Shaping a nanobody against the sulfurtransferase TusD

Let's begin with a phenylalanine. It sits on a strand near the C-terminus of our target, the sulfurtransferase TusD, and all three binding loops of our starting nanobody touch it. Every structure and binding outcome here is a computational prediction, and none comes from an assay.

Here is the target: MKYIYTVMVTSSIYSSQNSISSFIFSRTVLNLGHSIYSVFFYGDGIFNGVTTSNMKNVHYINIEEEWKKIHDLHNVKLYLCINSLIQRGVVTKNADLGKEKNKKNISKAFSIVGFSRFLKSVKKSNRFMQF

And here is the starting nanobody: EVQLLESGGGLVQPGGSLRLSCAASGRTSSIIAMGWFRQAPGKGREFVATILVIGNVPYYGDSVKGRFTISRDNSKNTAYLQMNSLRAEDTAVYYCAAYVGSVSLRGSEADVAYWGQGTQVTVSS

A model of the two together, with the target as the first chain:
Amino acid sequence: MKYIYTVMVTSSIYSSQNSISSFIFSRTVLNLGHSIYSVFFYGDGIFNGVTTSNMKNVHYINIEEEWKKIHDLHNVKLYLCINSLIQRGVVTKNADLGKEKNKKNISKAFSIVGFSRFLKSVKKSNRFMQF
Amino acid sequence: EVQLLESGGGLVQPGGSLRLSCAASGRTSSIIAMGWFRQAPGKGREFVATILVIGNVPYYGDSVKGRFTISRDNSKNTAYLQMNSLRAEDTAVYYCAAYVGSVSLRGSEADVAYWGQGTQVTVSS
């Protein structure tokens, strides 16, 4: 049976193996022929979508680039929770007014969204996975 | 680990209402969803409703859609099932379920991490 997933990621790669597990899970189910409507990055999970300066270390996985590859190859929606970004100081409360400056550290593969997009994703899915 | 305590079951006339409660205690931060299944005599367990902890997003089985409402109080780690317009076929033992890690949104027993002991609901004239 083919499943349509919504995947929620609540942890960063800097604090938990769960973030890496979420990426491996997502790649695996897509390779098995299932679909992911969206990956919703919530809480600390938003740091999976924030550009970092760790590209100097050749042994590091750039998780943001790996998610971008999944987005580009499989048309998976990558959502960053706006409230989580505000609470962690990545964007300001008036993010819409200063979009270009606030999105400087966020790849175009990721969309900054409100919770209504999560609700839509879950409505379009038949399985939910939280990391 | 996690303990689930159901309450609110009982005897009610057709067309009546009941509200079930399920209080979660212990290591509740791991719970990603709560829900209800029911088992009528001689039948397997039937999915009733699920609610996701994040966003309080509800899902319903086809037989209860429109009549039952699942809700959750995060501060009490408690899920509620408001059952309206009750029918004789709603008679069953109702089991609270808690999910860790994953959940099938249409309900699957295989995903349930913790079960309550059950509460009897009887709809009779």

Numbering runs sequentially along each chain, with no antibody scheme, and our phenylalanine is the target's Phe128. The binder's CDR3 lies along that strand, making backbone hydrogen bonds with the target's Asn126, Phe128 and Gln130. CDR2 faces a neighboring target helix carrying Phe115, Phe118, Leu119 and Val122, while Ile32 of CDR1 rests against the strand. Every replacement is in the binder, and each variant is compared with the best so far, which we'll call the working design.

1. The pair p.Val57Trp and p.Asp111Glu likely disfavors complex formation, and strongly. In the working design, Val57 of CDR2 touches the target's Leu119, and Asp111 of CDR3 forms a salt bridge with the target's Arg127. The variant has no reliable placement on TusD. The bulky indole may not fit, or the longer acid may misalign the salt bridge, but we cannot separate the two. We keep neither.

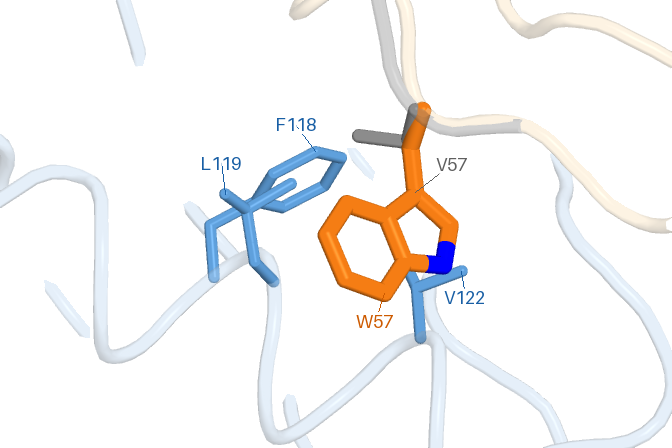
The replacement p.Val57Trp, with the old side chain in gray, the new one in orange, and the target's Phe118, Leu119 and Val122 in blue. Only one of the repeated predictions is pictured each time, with dashes for its possible hydrogen bonds; a bond that most other predictions lack is treated as absent in the text.

2. Our note on p.Ile54Leu, in CDR2, reads: probably a neutral change. Isoleucine lies against the target's Met8 and Phe115. Leucine, the same size but branched farther out, keeps both and reaches Phe118, while the binder's Val57 loses the target's Leu119. One hydrophobic contact seems to be traded for another, and the working design stays as it is.

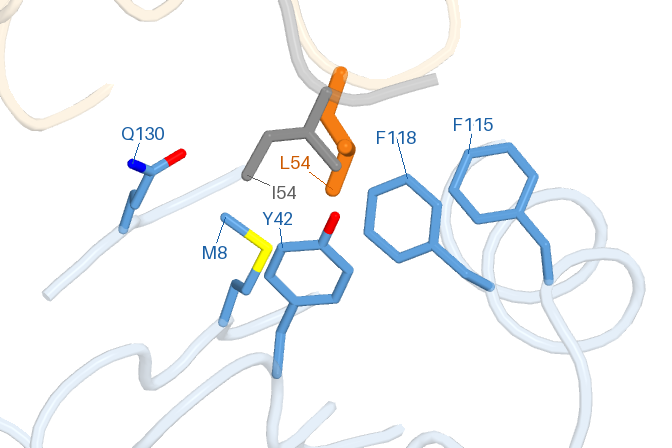
The replacement p.Ile54Leu among the target's Met8, Tyr42, Phe115, Phe118 and Gln130.

3. We evaluate p.Leu52Arg with p.Leu105Val, and the predicted effect on binding is very unfavorable. Leu52 of CDR2 normally meets the target's Phe118 and Phe128, and Leu105 of CDR3 covers the target's Val122 and Ser125 through Phe128. No convincing complex emerges for the variant. A charge among aromatic rings could be costly, as could a shorter side chain at 105. Both leucines stay.

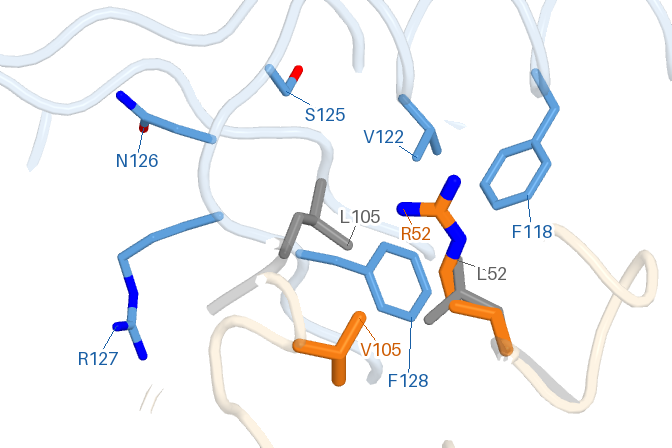
The replacements p.Leu105Val and p.Leu52Arg, overlaid on the earlier design's pose, with the target's Phe118, Val122 and Ser125 through Phe128.

4. What p.Leu52Pro with p.Gly55Leu is expected to do to binding is reduce it. In CDR2, Gly55 only grazes the target's Phe115, and the new leucine settles against Phe118 and Val122. Proline, however, gives up Leu52's aromatic contacts. The binder's Tyr59 also leaves the target's Val122, and CDR3 loses its backbone bonds to the target's Asn126 and Gln130. Those losses plausibly outweigh the gain, and we drop the pair.

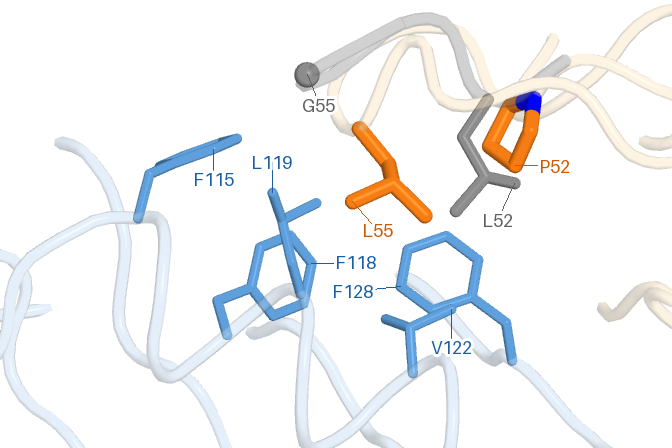
The replacements p.Gly55Leu and p.Leu52Pro beside the target's Phe115, Phe118, Leu119, Val122 and Phe128.

5. With p.Ile54Leu and p.Val103Trp applied, predicted binding is sharply reduced. Val103 of CDR3 ordinarily leans on the target's Phe128 and pairs with its backbone, but this variant cannot be positioned with confidence. Since p.Ile54Leu alone is about neutral, suspicion falls on the tryptophan, which may be too large where the two backbones run so close. We stay with the starting sequence.

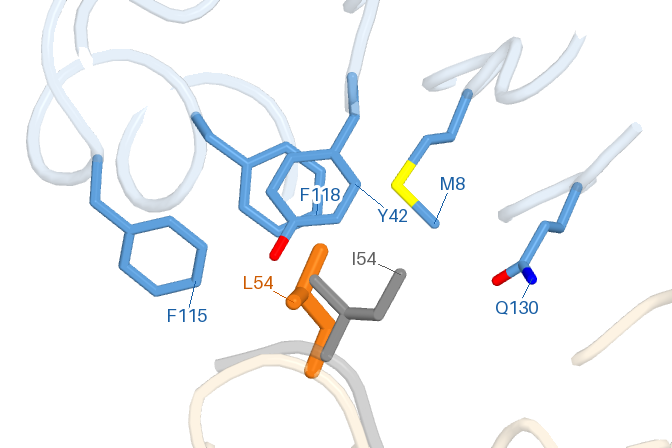
The replacement p.Ile54Leu in this variant, with the target's Met8, Tyr42, Phe115, Phe118 and Gln130.

6. The replacement p.Val103Ile likely favors complex formation. Isoleucine makes the same backbone bond and side-chain contact with the target's Phe128 as valine, so the contacts alone don't explain the gain. Perhaps the extra carbon fills a little space while preserving the beta branching that suits a strand. This becomes the working design.

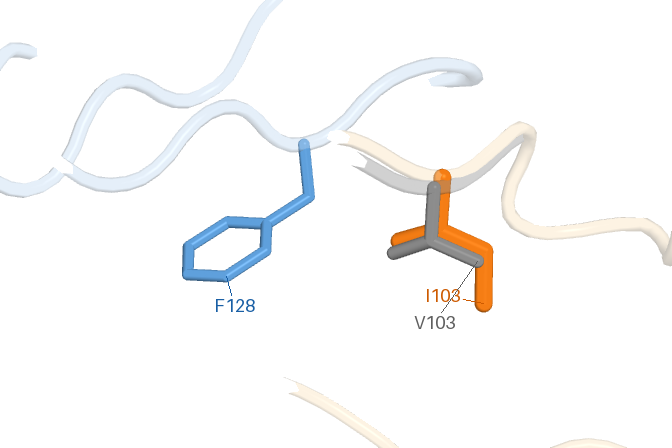
The replacement p.Val103Ile next to the target's Phe128.

7. For p.Ser104Thr, in CDR3, the verdict is probably no real change. Serine hydrogen bonds to the target's Arg127, and threonine, which also carries a hydroxyl, does the same. Its added methyl group finds no new partner here, so we carry on with serine.

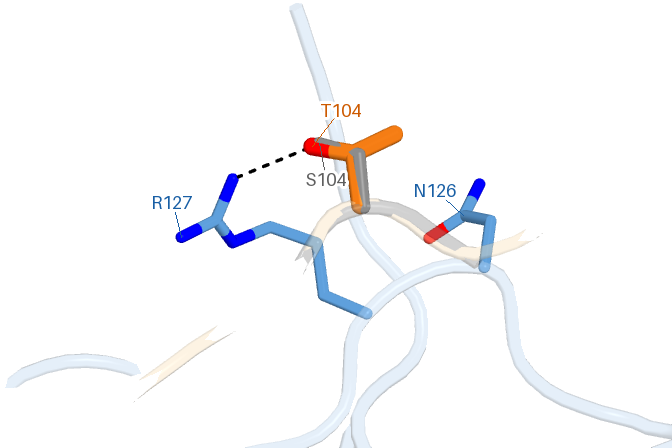
The replacement p.Ser104Thr near the target's Asn126 and Arg127.

8. We assess p.Gly101Gln with p.Leu105His, both in CDR3, and the computed call is unfavorable. Glutamine retains the backbone bond to the target's Gln130 and adds contact with Met129. Histidine gains hydrogen bonds to the target's backbone at Val122 and Ser125, but lacks leucine's contacts with Arg127 and Phe128. The binder's Ser104 also loses its bond to that arginine. The new contacts apparently don't compensate, and neither replacement is kept.

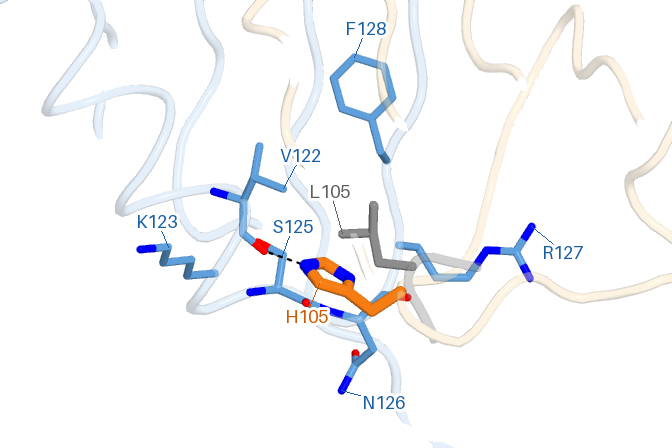
The replacement p.Leu105His with the target's Val122, Lys123 and Ser125 through Phe128.

9. What p.Ile54Pro does to modelled binding is improve it. In the working design, Ile54 touches the target's Met8, Tyr42 and Phe115. Proline keeps Met8 and exchanges the others for Phe118 and Phe128. Its compact ring may sit well against these aromatic side chains, and its restricted backbone may steady CDR2. Pro54 joins Ile103 in the working design.

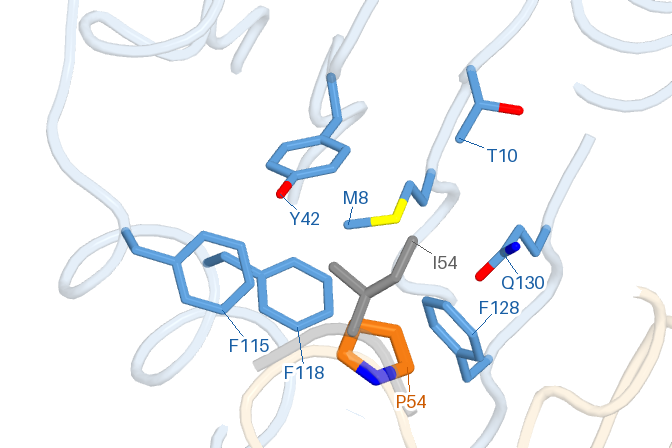
The replacement p.Ile54Pro among target residues including Met8, Tyr42, Phe115, Phe118 and Phe128.

10. With p.Leu52Trp in place, binding is expected to fall steeply. Leu52 at this stage nestles among the target's Phe118, Val122 and Phe128, whereas the tryptophan variant yields no trustworthy arrangement. Tryptophan is hydrophobic enough for such neighbors, so the likelier trouble is the size of its double ring. We retain leucine.

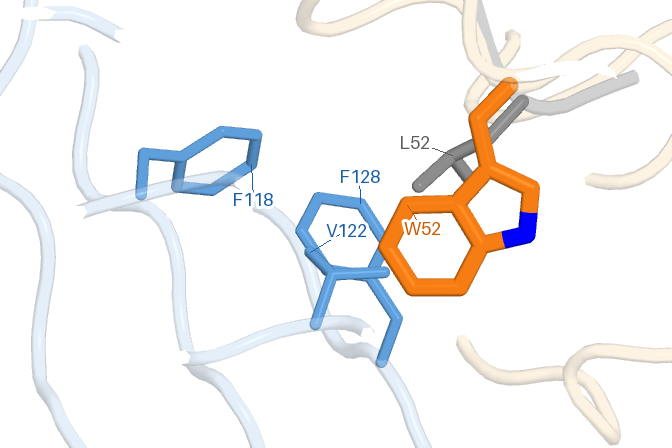
The replacement p.Leu52Trp facing the target's Phe118, Val122 and Phe128.

11. Together, p.Ser102Leu and p.Ser104Thr likely promote complex formation. In CDR3, Ser102 hydrogen bonds to the target's Arg127 and touches Met129; leucine gives up that bond and lies against both. Thr104 preserves its own hydrogen bond to the arginine and now presses against it too, although the binder's Asp111 loses its salt bridge. Arginine has a long nonpolar stem, and covering it may help. Threonine alone is neutral in an earlier background, which points toward leucine or the combination. Both go forward.

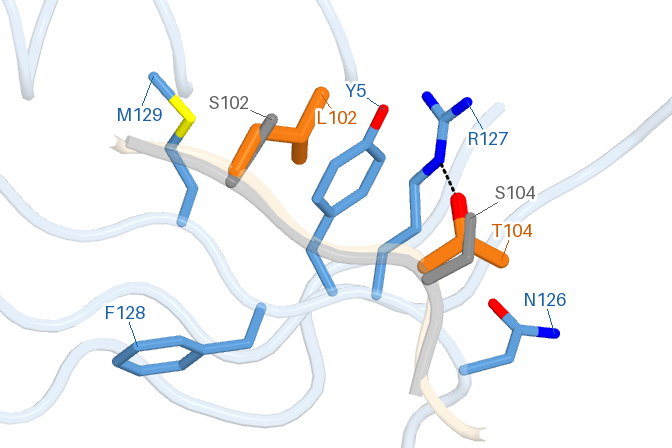
The replacements p.Ser102Leu and p.Ser104Thr with the target's Tyr5 and Asn126 through Met129.

12. Our note on p.Leu105His, now by itself, reads: a much worse binder, by prediction. Leucine touches the target's Asn126, Arg127 and Phe128 and pairs with the backbone of Asn126. Histidine keeps all that, adds the target's Val122 and Ser125, and hydrogen bonds to the latter's backbone. The contacts don't account for the drop, though burying a polar ring may cost more than it returns. Leucine stays.

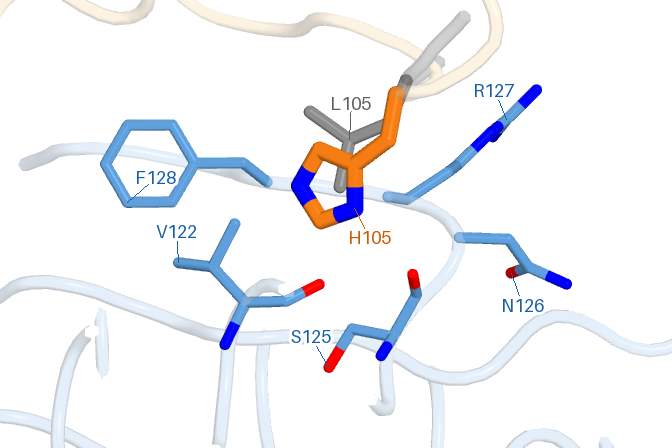
The replacement p.Leu105His beside the target's Val122 and Ser125 through Phe128.

13. We test p.Ser108Asn for its effect on binding, and the prediction is neutral. Neither serine nor asparagine at this CDR3 position makes lasting contact with TusD. Exchanging small polar residues away from the interface would be expected to matter little, and the working design is unchanged.

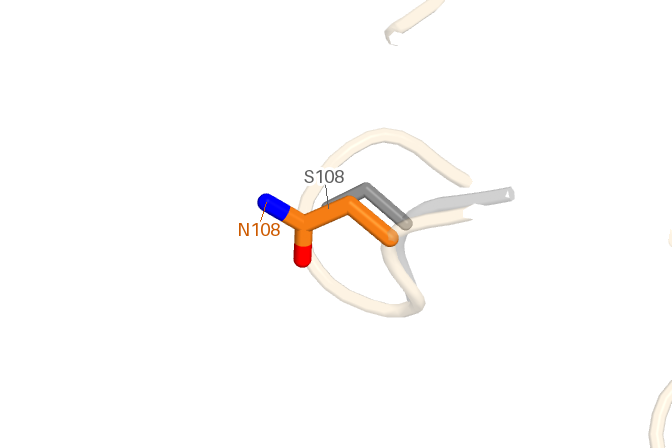
The replacement p.Ser108Asn, with no target residue near enough to draw.

14. What p.Leu52Lys, p.Thr104Asp and p.Leu105Met together do to predicted binding is cut it severely. Beforehand, Leu52 meets the target's Val122 and Phe128, Thr104 holds the target's Arg127, and Leu105 lies alongside. Afterward, there is no dependable complex to inspect. Lysine puts a charge in a hydrophobic spot, echoing the earlier arginine, but any of the three could contribute. We take none forward.

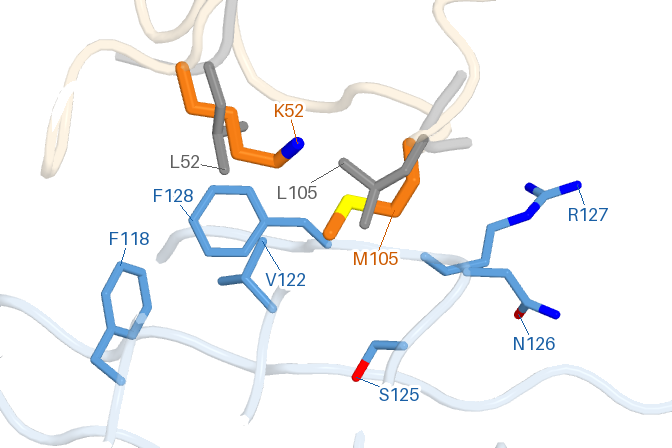
The replacements p.Leu105Met and p.Leu52Lys with the target's Phe118, Val122 and Ser125 through Phe128.

15. With p.Leu52Phe, p.Gly101Ser and p.Ile103Val applied, modelled binding is enhanced. Phenylalanine keeps leucine's contacts with the target's Val122 and Phe128 and adds Phe118. Serine preserves the backbone bond to the target's Gln130 and picks up Met129, while valine holds Phe128 as isoleucine does. Elsewhere, Pro54 trades the target's Met8 and Phe128 for Phe115, Val57 reaches the target's Lys123, and the target's Arg127 regains the binder's Asp111 while losing Leu105. A single aromatic ring may suit position 52, but no replacement can be credited alone. We adopt all three.

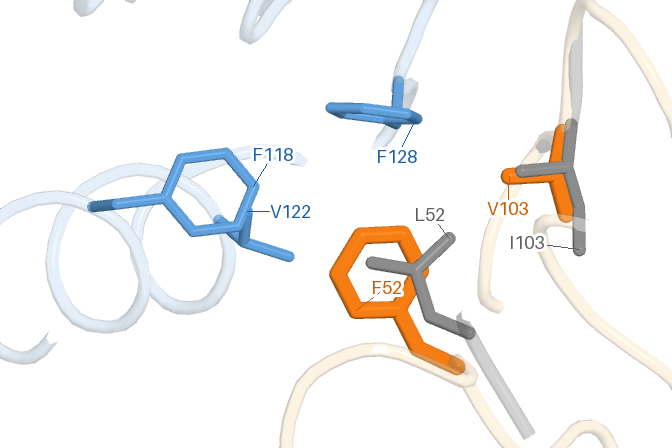
The replacements p.Leu52Phe and p.Ile103Val against the target's Phe118, Val122 and Phe128.

16. The replacement p.Ser101Asp likely works against complex formation. Aspartate maintains the backbone bond to the target's Gln130 but loses serine's contact with Met129, and the binder's Pro54 slips off the target's Phe118. A carboxylate may be poorly suited beside methionine, where it gains no charged partner. We keep serine.

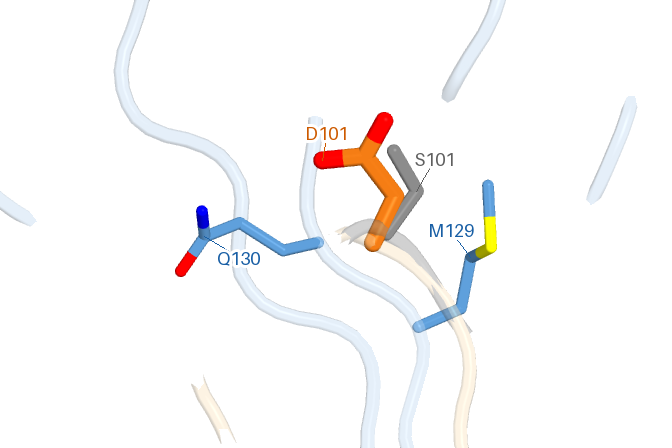
The replacement p.Ser101Asp near the target's Met129 and Gln130.

17. For p.Phe52Ile with p.Gly55Leu, the computed verdict is a far poorer binder. Isoleucine holds the target's Val122 and Phe128 but loses Phe118. Where Gly55 merely brushes the target's Phe115 and Leu119, leucine rests on Phe115 and Phe118. The binder's Tyr59 gains contact and a hydrogen bond with the target's Val122, and Val57 moves from the target's Lys123 to Leu119. Meanwhile, Pro54 loses the target's Phe115, and Asp111 loses its salt bridge. A side chain at 55 may displace the loop, though losing the ring at 52 could matter as much. Neither is kept.

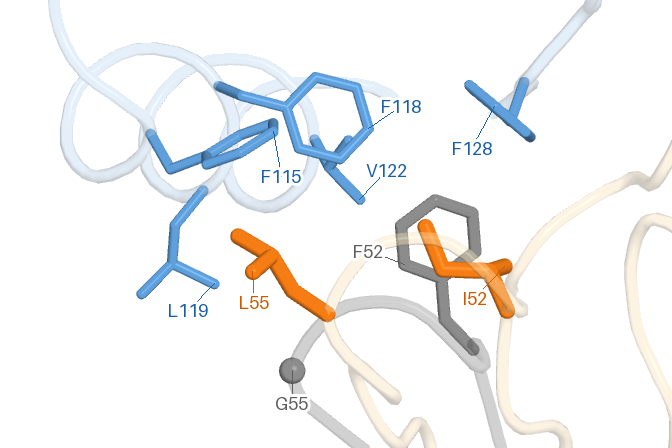
The replacements p.Phe52Ile and p.Gly55Leu with the target's Phe115, Phe118, Leu119, Val122 and Phe128.

The best design overall is therefore variant 15, predicted to bind far better than the start, with a confidently modelled interface. It carries p.Leu52Phe, p.Ile54Pro, p.Gly101Ser, p.Ser102Leu and p.Ser104Thr, with position 103 back at its original valine.

Here is its sequence: EVQLLESGGGLVQPGGSLRLSCAASGRTSSIIAMGWFRQAPGKGREFVATIFVPGNVPYYGDSVKGRFTISRDNSKNTAYLQMNSLRAEDTAVYYCAAYVSLVTLRGSEADVAYWGQGTQVTVSS

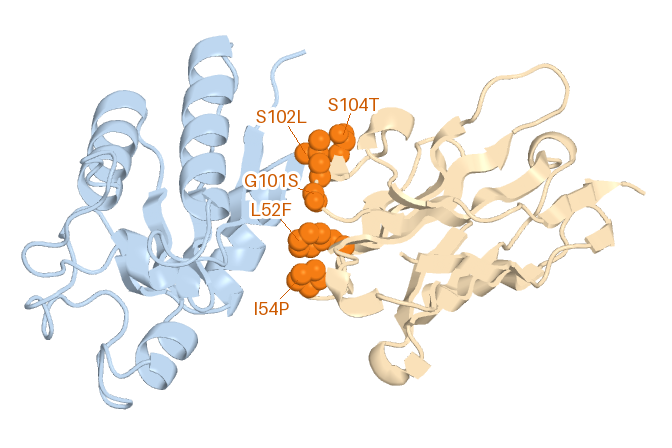
The whole final complex, with the target in pale blue, the binder in pale orange, and side chains that differ from the start as orange spheres.

So what does TusD want from a binder? Along its strand, the predictions favor a CDR3 whose positions 101, 103 and 105 pair with the backbone of the target's Gln130, Phe128 and Asn126. They favor a small, uncharged residue at 101, valine or isoleucine at 103, and leucine at 105. Around the target's Arg127, they favor leucine at 102 together with threonine at 104, with Asp111 supplying a salt bridge. On the hydrophobic patch formed by the target's Phe115, Phe118, Val122 and Phe128, they favor proline at binder position 54 and phenylalanine or leucine at 52.

The clearest things to avoid, each tested alone, are tryptophan at 52, aspartate at 101 and histidine at 105. Positive charge or proline at 52, leucine at 55, and tryptophan at 57 or 103 are also suspect, though we see them only in combinations. Above all, the predictions favor moderately sized nonpolar side chains around the target's Phe128, with the backbone pairing left intact.